Side-chain swaps in a minibinder against a PIN family toxin

Target, a putative PIN family toxin from a toxin-antitoxin system of Cyanophyceae: MRLVLDTNVLLAAFLSRGACHDLLEHAQQHHQIVLSAFILEEFSSKLAGKFRVPGPVIDSATQLLTATAELVVPVPLAAPVCRDPDDDWILATALAGACGCLVTGDKDLLAIEEHAGCRILAPAAFWRFEADQSEGR

Starting design, a 70-residue minibinder: LFMLVMQVLMLPEGDDKEFRELIEEIRRKIIELGVDVQKVVDFIKKNMQYFDESNRAYGRELIKAVEELN

The two are predicted to dock like this:
């Protein structure tokens, strides 16, 4: 399936072992990850600012993400959906990529549950969703 | 694999438990995936140069641990 991992899921996957890292690794092998310049810029900006990662190292991290990803150009949503406009851009990325799901820990996005055929899931919920798609139920 | 290498290079000073766990996982993945050891070493050397001494020390130890697989 086609999916977006939101910026904080990507950051968690990059910075430590755990559920987000396992999910990213699995998705790179078995699914099509979709990214946008917005997500990559937010990822890079937080690594540089919050985590003080050197620029050349951020370039290496970005190359690891994009090597197996499809980059799409989102269009603005027809109307605001989320309280945070940045979340609307993540949702717009999922729509532009025709994604089956968007994986996020953001409660505002999770509260939507589904938008235009894209399921909005916590990282832990992805595995059950993937299994249900395989069974056809 | 290479994201785990990056995690080693960014570990806080004194996080020895996580350092050892990451090394074990990296070594296991190199064997499991059949990755060229020299490719991993080159990636470590490329990125470690941009860090302070404590993180470069992690990088040097990781290089030794990976080269043992040869």
């Amino acid at each position: 399936m086609r999916l977006v991992l939101d910026t904080n899921v990507l950051l968690a996957a990059f910075l430590s072992r755990g559920a987000c890292h396992d999910l990213l690794e699995h998705a790179q092998q078995h699914h099509q990850i979709v990214l946008s310049a917005f997500i990559l810029e937010e990822f890079s900006s937080k690594l540089a600012g919050k985590f003080r990662v050197p620029g050349p190292v951020i370039d290496s991290a970005t190359q690891l993400l994009t090597a197996t990803a499809e980059l799409v150009v989102p269009v603005p949503l027809a109307a605001p959906v989320c309280r945070d406009p940045d979340d609307d851009w993540i949702l717009a990325t999922a729509l532009a990529g025709a994604c089956g799901c968007l994986v996020t820990g953001d409660k505002d996005l999770l509260a939507i549950e589904e938008h235009a055929g894209c399921r909005i899931l916590a990282p832990a919920a992805f595995w059950r969703f993937e299994a249900d798609q395989s069974e056809g139920r | 694999l290479f994201m785990l290498v990056m995690q080693v290079l960014m570990l806080p000073e004194g996080d020895d438990k996580e350092f050892r766990e990451l090394i074990e996982e990296i070594r296991r993945k190199i064997i499991e995936l059949g990755v060229d050891v020299q490719k991993v070493v080159d990636f470590i050397k490329k990125n470690m140069q941009y860090f302070d001494e404590s993180n470069r020390a992690y990088g040097r130890e990781l290089i030794k641990a990976v080269e043992e697989l040869n």

The site is largely helical. The target presents a hydrophobic patch around F14, L24, V57 and L64, a loop bearing S16 and R17, an acidic E25, and prolines P54 and P56. Every effect described here comes from rating a predicted interface, so structures and outcomes are both computed, not measured. Each trial modifies the best design so far, the incumbent, and is compared with it. Swaps always refer to binder residues.

Trial 1. Q: Binder L4 rests against target R17 and H21, and binder E21 forms a salt bridge with that arginine. What do L4->I and E21->A do together? A: The variant is expected to be a much weaker binder, so the starting design stays. The complex cannot be modelled reliably. Losing the acid is a plausible cause, but its effect cannot be separated from that of reshaping the leucine.

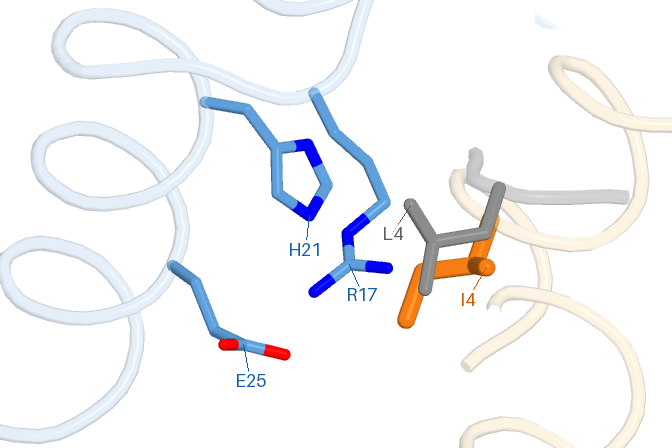
L4->I near target R17, H21 and E25, with the old side chain gray, the new one orange and target residues blue. Only one of the repeated predictions is pictured each time, with dashes for its possible hydrogen bonds; the text follows the consensus of the predictions, so the two can differ.

Trial 2. Q: Binder E18, in helix 2, also pairs with target R17. How does E18->Q fare? A: A much weaker binder is expected, and the swap is dropped. There is no dependable model of its contacts, but glutamine keeps glutamate's size without its charge, which suggests that the charge matters here.

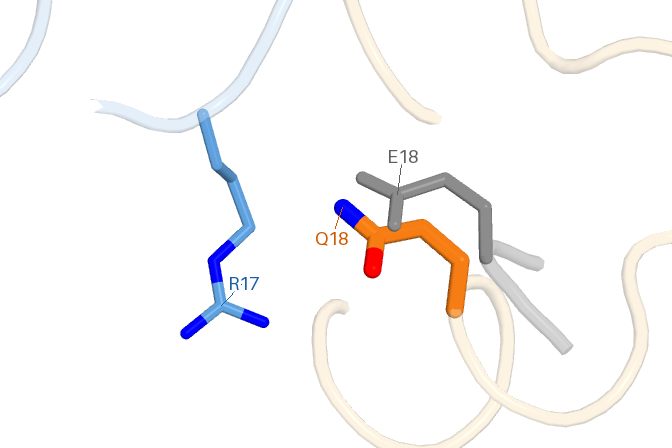
E18->Q beside target R17.

Trial 3. Q: In helix 1, binder M3 lies against target F14, L24, L64 and L65. What follows from M3->I? A: This design is expected to be a much stronger binder and becomes the incumbent. The isoleucine contacts target F14, H21 and L24, while binder L4 leaves target R17. A hydrophobic side chain less flexible than methionine may lose less freedom on settling into this patch.

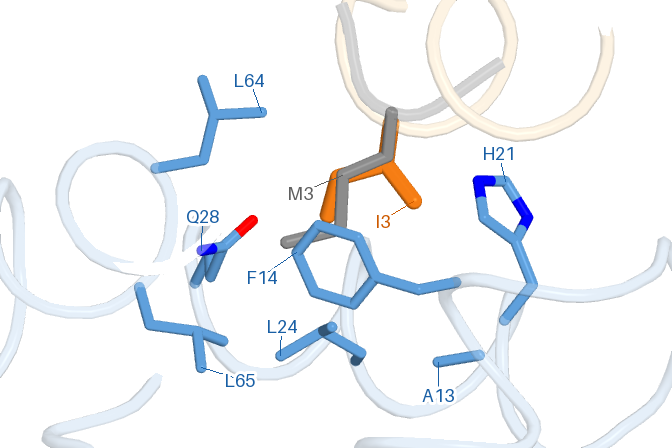
M3->I among target F14, H21, L24, L64 and L65.

Trial 4. Q: Binder Q7, in helix 1, hydrogen bonds to the target backbone at A13, S16 and R17 and touches target F14, L15 and S16. What happens with Q7->H? A: Expected binding is much weaker, and the incumbent stands. Histidine bonds to the backbone of target L15 instead and, like binder M10, loses touch with target F14. Its rigid ring probably cannot reproduce the bonding geometry of the glutamine amide.

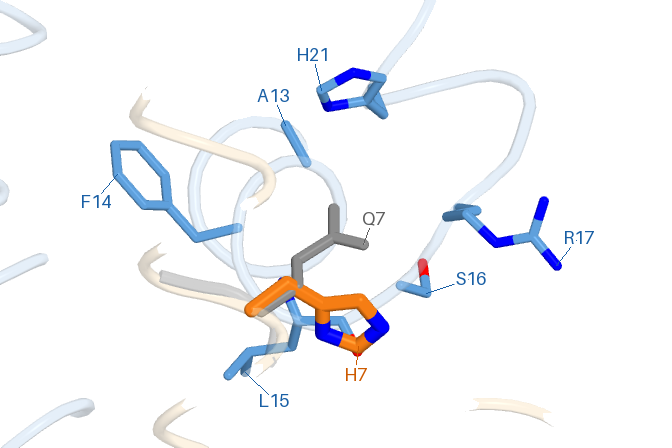
Q7->H beside target A13, F14, L15, S16 and R17.

Trial 5. Q: In helix 3, binder K46 grazes target S60 and Q63, while binder Y50 covers target P54, P56 and V57. What comes of K46->H with Y50->V? A: The pair is expected to give a much weaker binder and is discarded. Histidine only brushes target S60, and valine meets the prolines but not target V57. Aromatic rings sit well on proline, so losing tyrosine is the likelier cause, though neither swap is tried alone.

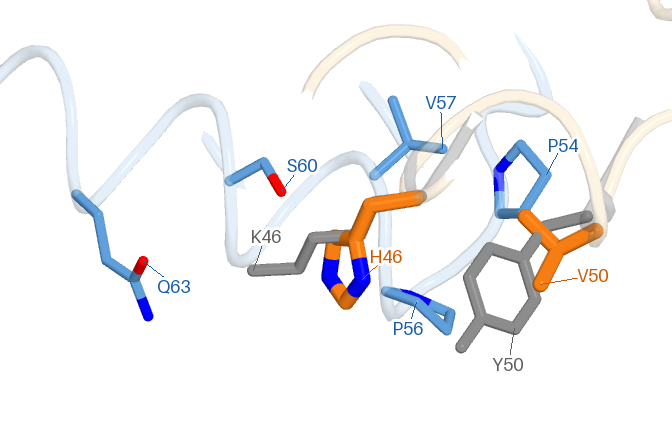
Y50->V and K46->H with target P54, P56, V57, S60 and Q63.

Trial 6. Q: Binder Q7 bonds to the target backbone, and binder loop residue F51 leans on target P54 and V57. How do Q7->M and F51->R compare? A: The incumbent remains, as this is expected to be a much weaker binder. Methionine touches target F14 through R17 and H21 without the hydrogen bonds, and arginine retains only target P54. Either the missing bonds or a charge on a hydrophobic surface could be responsible.

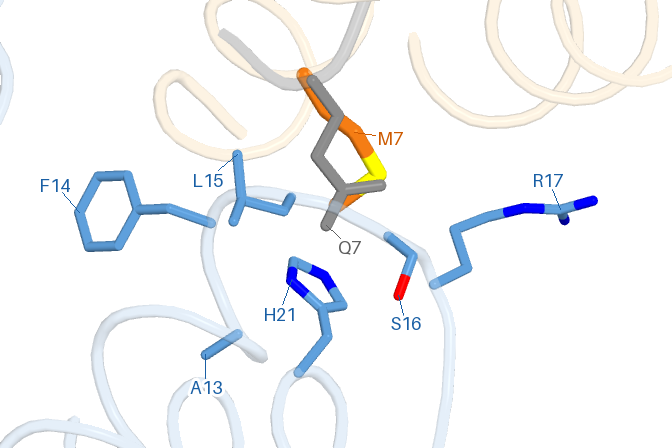
Q7->M with target A13 through R17 and H21.

Trial 7. Q: Binder K29, in helix 2, makes a salt bridge with target E25. What is the effect of K29->H? A: Predicted binding is about the same, and lysine is kept. Histidine forms a hydrogen bond to the same glutamate, which may make up for the lost ion pair.

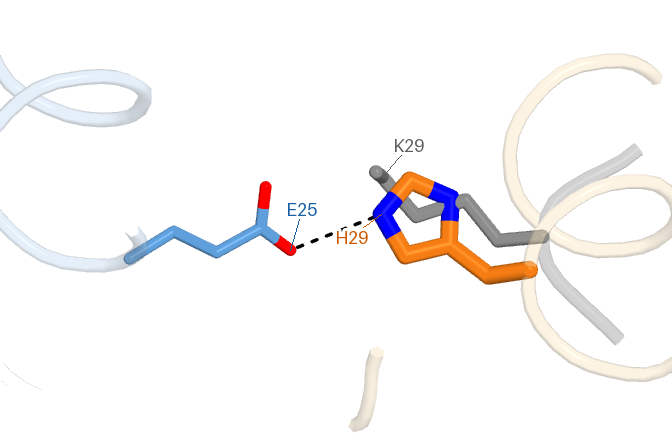
K29->H beside target E25.

Trial 8. Q: Along helix 3, binder F43 meets target S60, and binder Y50 meets target P54, P56 and V57. What about F43->I with Y50->F? A: The result is expected to be a much weaker binder, and neither swap is retained. Its placement on the target is too uncertain to supply an explanation. The ring at position 43, the hydroxyl at position 50, or both may matter.

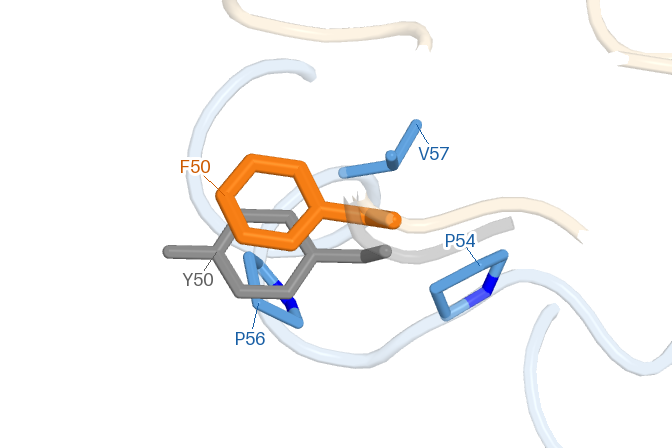
Y50->F with target P54, P56 and V57.

Trial 9. Q: Binder M6, in helix 1, touches target V57 and A61, while binder L33, in helix 2, has no consistent target partner. Where do M6->L and L33->R lead? A: A stronger binder is expected, and both swaps enter the incumbent. Leucine sits against target F14 and A61, and arginine forms a salt bridge with target E25. The backbone of binder L1 also bonds to that glutamate, while binder M10 leaves target F14. The gain could come from the packing, the added charge pair or both.

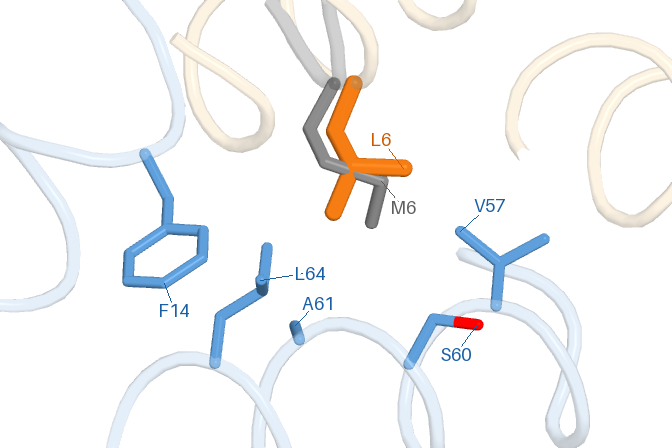
M6->L among target F14, V57, S60, A61 and L64.

Trial 10. Q: Binder F2, in helix 1, rests on target L64, and binder E18 pairs with target R17. What do F2->M and E18->R bring? A: They are expected to make a weaker binder and are set aside. Methionine still reaches target L64, but the new arginine merely skims target S16, and binder R28 now lies near the like charge of target R17. Poorer charge matching is a reasonable inference, although the lost ring may contribute.

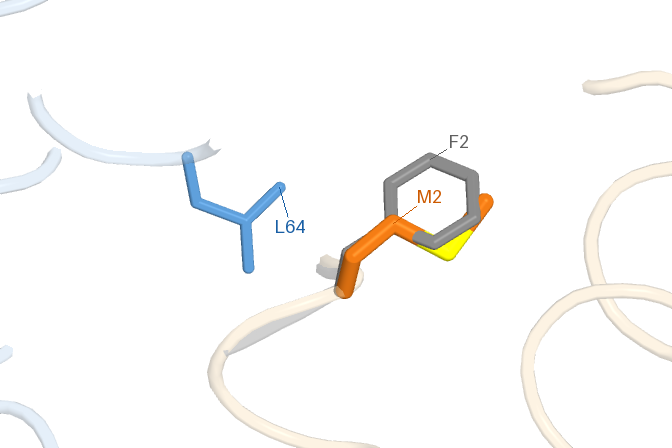
F2->M beside target L64.

Trial 11. Q: The binder's own E25, in helix 2, pairs with target R17 but sits close to the similarly charged target D22. How does E25->D turn out? A: It is expected to be about as strong a binder, so the incumbent is unchanged. The shorter aspartate keeps the salt bridge and no longer crowds target D22. Either acid appears to serve.

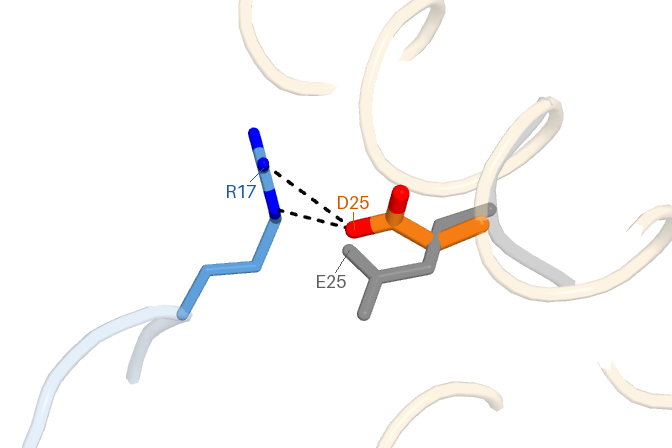
E25->D beside target R17.

Trial 12. Q: Binder E25 still pairs with target R17, and binder R56, in helix 4, makes no lasting target contact. What if E25->D comes with R56->K? A: Expected binding hardly changes, and the pair is not adopted. Aspartate again bridges to target R17, while lysine stays off the interface. Both swaps preserve charge, which probably explains the tolerance.

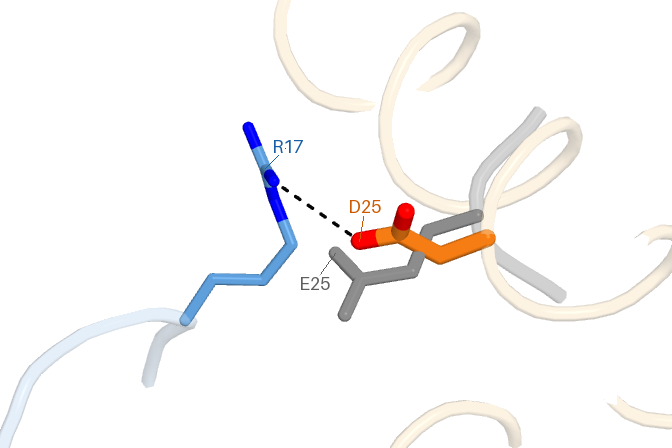
The E25->D swap with target R17.

Trial 13. Q: Binder E18 and E21 each form a salt bridge with target R17. What results from E18->P and E21->Q? A: This variant is expected to be a weaker binder, leaving the incumbent in place. Neither new residue engages the target consistently, though binder E25 now rests against target R17. Lost negative charge would fit the earlier swaps at these positions, and proline could also disturb helix 2.

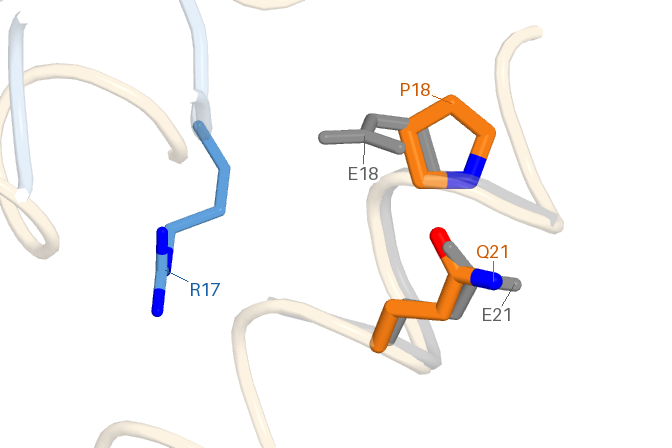
E18->P and E21->Q with target R17.

Trial 14. Q: Binder R56 has no regular partner on the target. What does R56->K do alone? A: Neither a stronger nor a weaker binder is expected, and arginine stays. Binder E21 gains some packing against target R17, but the lysine finds no partner, as suits a position outside the interface.

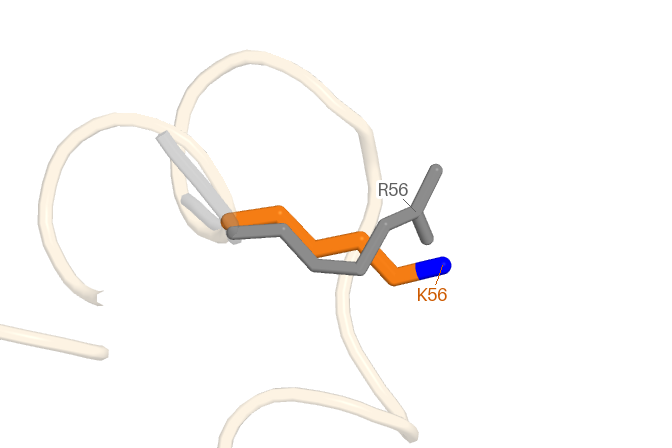
R56->K, with no target residue near enough to draw.

Trial 15. Q: Binder I3 contacts target F14, H21 and L24, while binder K39, in helix 3, has no stable target contact. How do I3->F and K39->E perform? A: The design is expected to bind about as well as the incumbent, which is retained. Phenylalanine spreads over target A13, F14, L24, A61, L64 and L65, and the glutamate stays clear. Nearby contacts shift, with binder L6 gaining target V57 and binder M10 losing target L15. Position 3 seems to have room for a ring, but wider contact need not improve predicted binding.

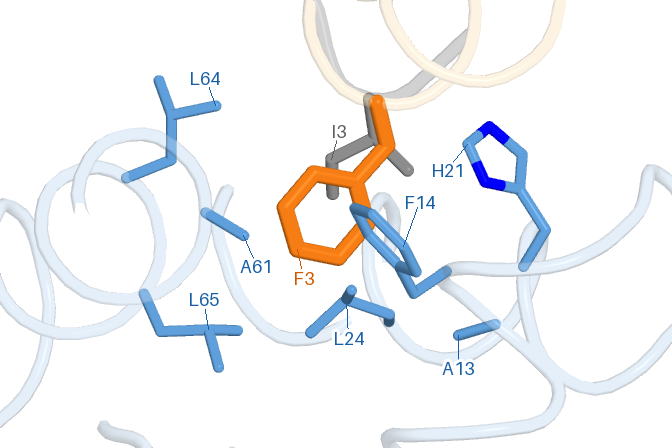
I3->F among target A13, F14, L24, A61, L64 and L65.

Trial 16. Q: At the start of the chain, binder L1 hydrogen bonds through its backbone to target E25, while binder E25 pairs with target R17 near target D22. What is the outcome of L1->M with E25->D? A: The combination is expected to be a stronger binder and takes over as incumbent. Methionine only grazes target E25, aspartate keeps the salt bridge while avoiding target D22, and binder E21 gains packing against target R17. Since E25->D alone made little difference, L1->M or the pairing seems responsible, but the contacts do not show why.

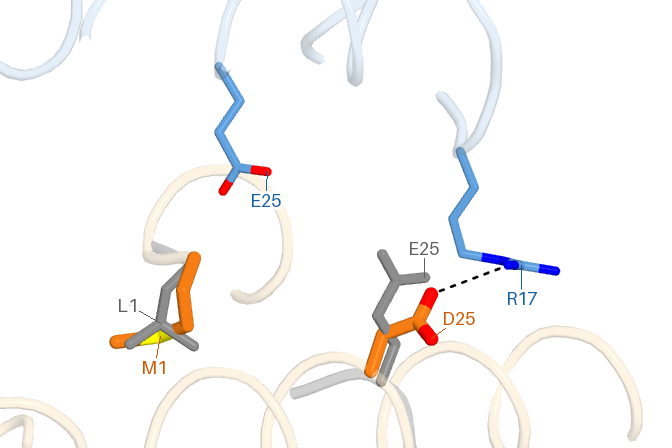
E25->D and L1->M with target R17 and E25.

Trial 17. Q: Binder E21 lies against target R17 in a salt bridge, and binder N47, in helix 3, hydrogen bonds to target S60. What do E21->M and N47->M change? A: A weaker binder is expected, so both are rejected. Binder M21 still touches target R17, and binder M47 meets target V57 and S60, but the polar bonds are gone. Binder F43 also loses target S60, and binder F51 loses target P54. Hydrophobic contact apparently fails to compensate, though the blame cannot be divided.

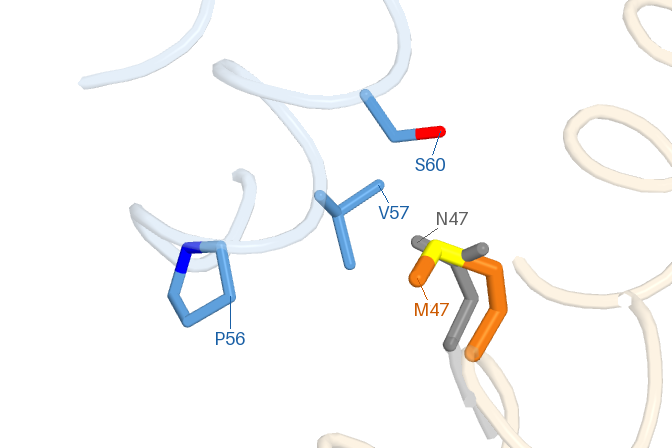
N47->M with target P56, V57 and S60.

The best design overall comes from trial 16. It carries L1->M, M3->I, M6->L, E25->D and L33->R, and is expected to be a much stronger binder than the start.

Final design: MFILVLQVLMLPEGDDKEFRELIEDIRRKIIERGVDVQKVVDFIKKNMQYFDESNRAYGRELIKAVEELN

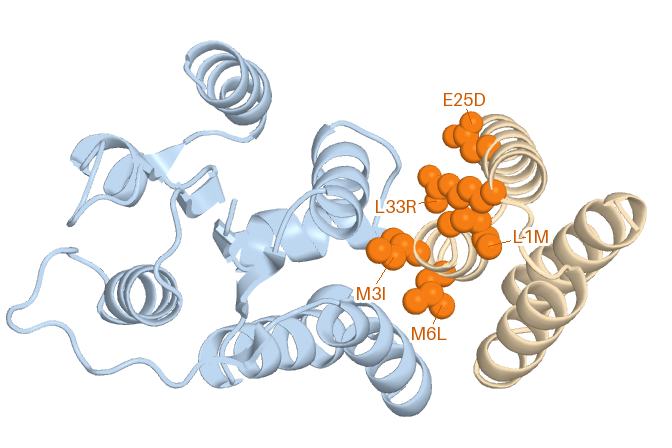
The final complex, with the target pale blue, the binder pale orange and side chains that differ from the start as orange spheres.

On binder helix 1, the predictions favor a hydrophobic face of F2, I3, L6 and M10 over target F14, L15, L24, A61 and L64. Isoleucine in place of methionine at binder position 3 is the clearest single gain, and phenylalanine also appears acceptable there. Binder position 7 is best served by glutamine, whose amide reaches the target backbone.

On helix 2, they favor complementary charges: acids at binder positions 18, 21 and 25 around target R17, and basic or hydrogen-bonding side chains at binder positions 29 and 33 facing target E25. On helix 3 and the following loop, they favor keeping binder F43 and N47 at target S60, and the aromatic binder Y50 and F51 over the target's P54, P56 and V57 surface, although that evidence comes from paired swaps.

The predictions argue against neutralizing or reversing the charge around target R17, replacing binder Q7, or trimming the binder's aromatic contacts. Even a swap of nearly identical shape can be costly in these models when it removes a charge the target pairs with.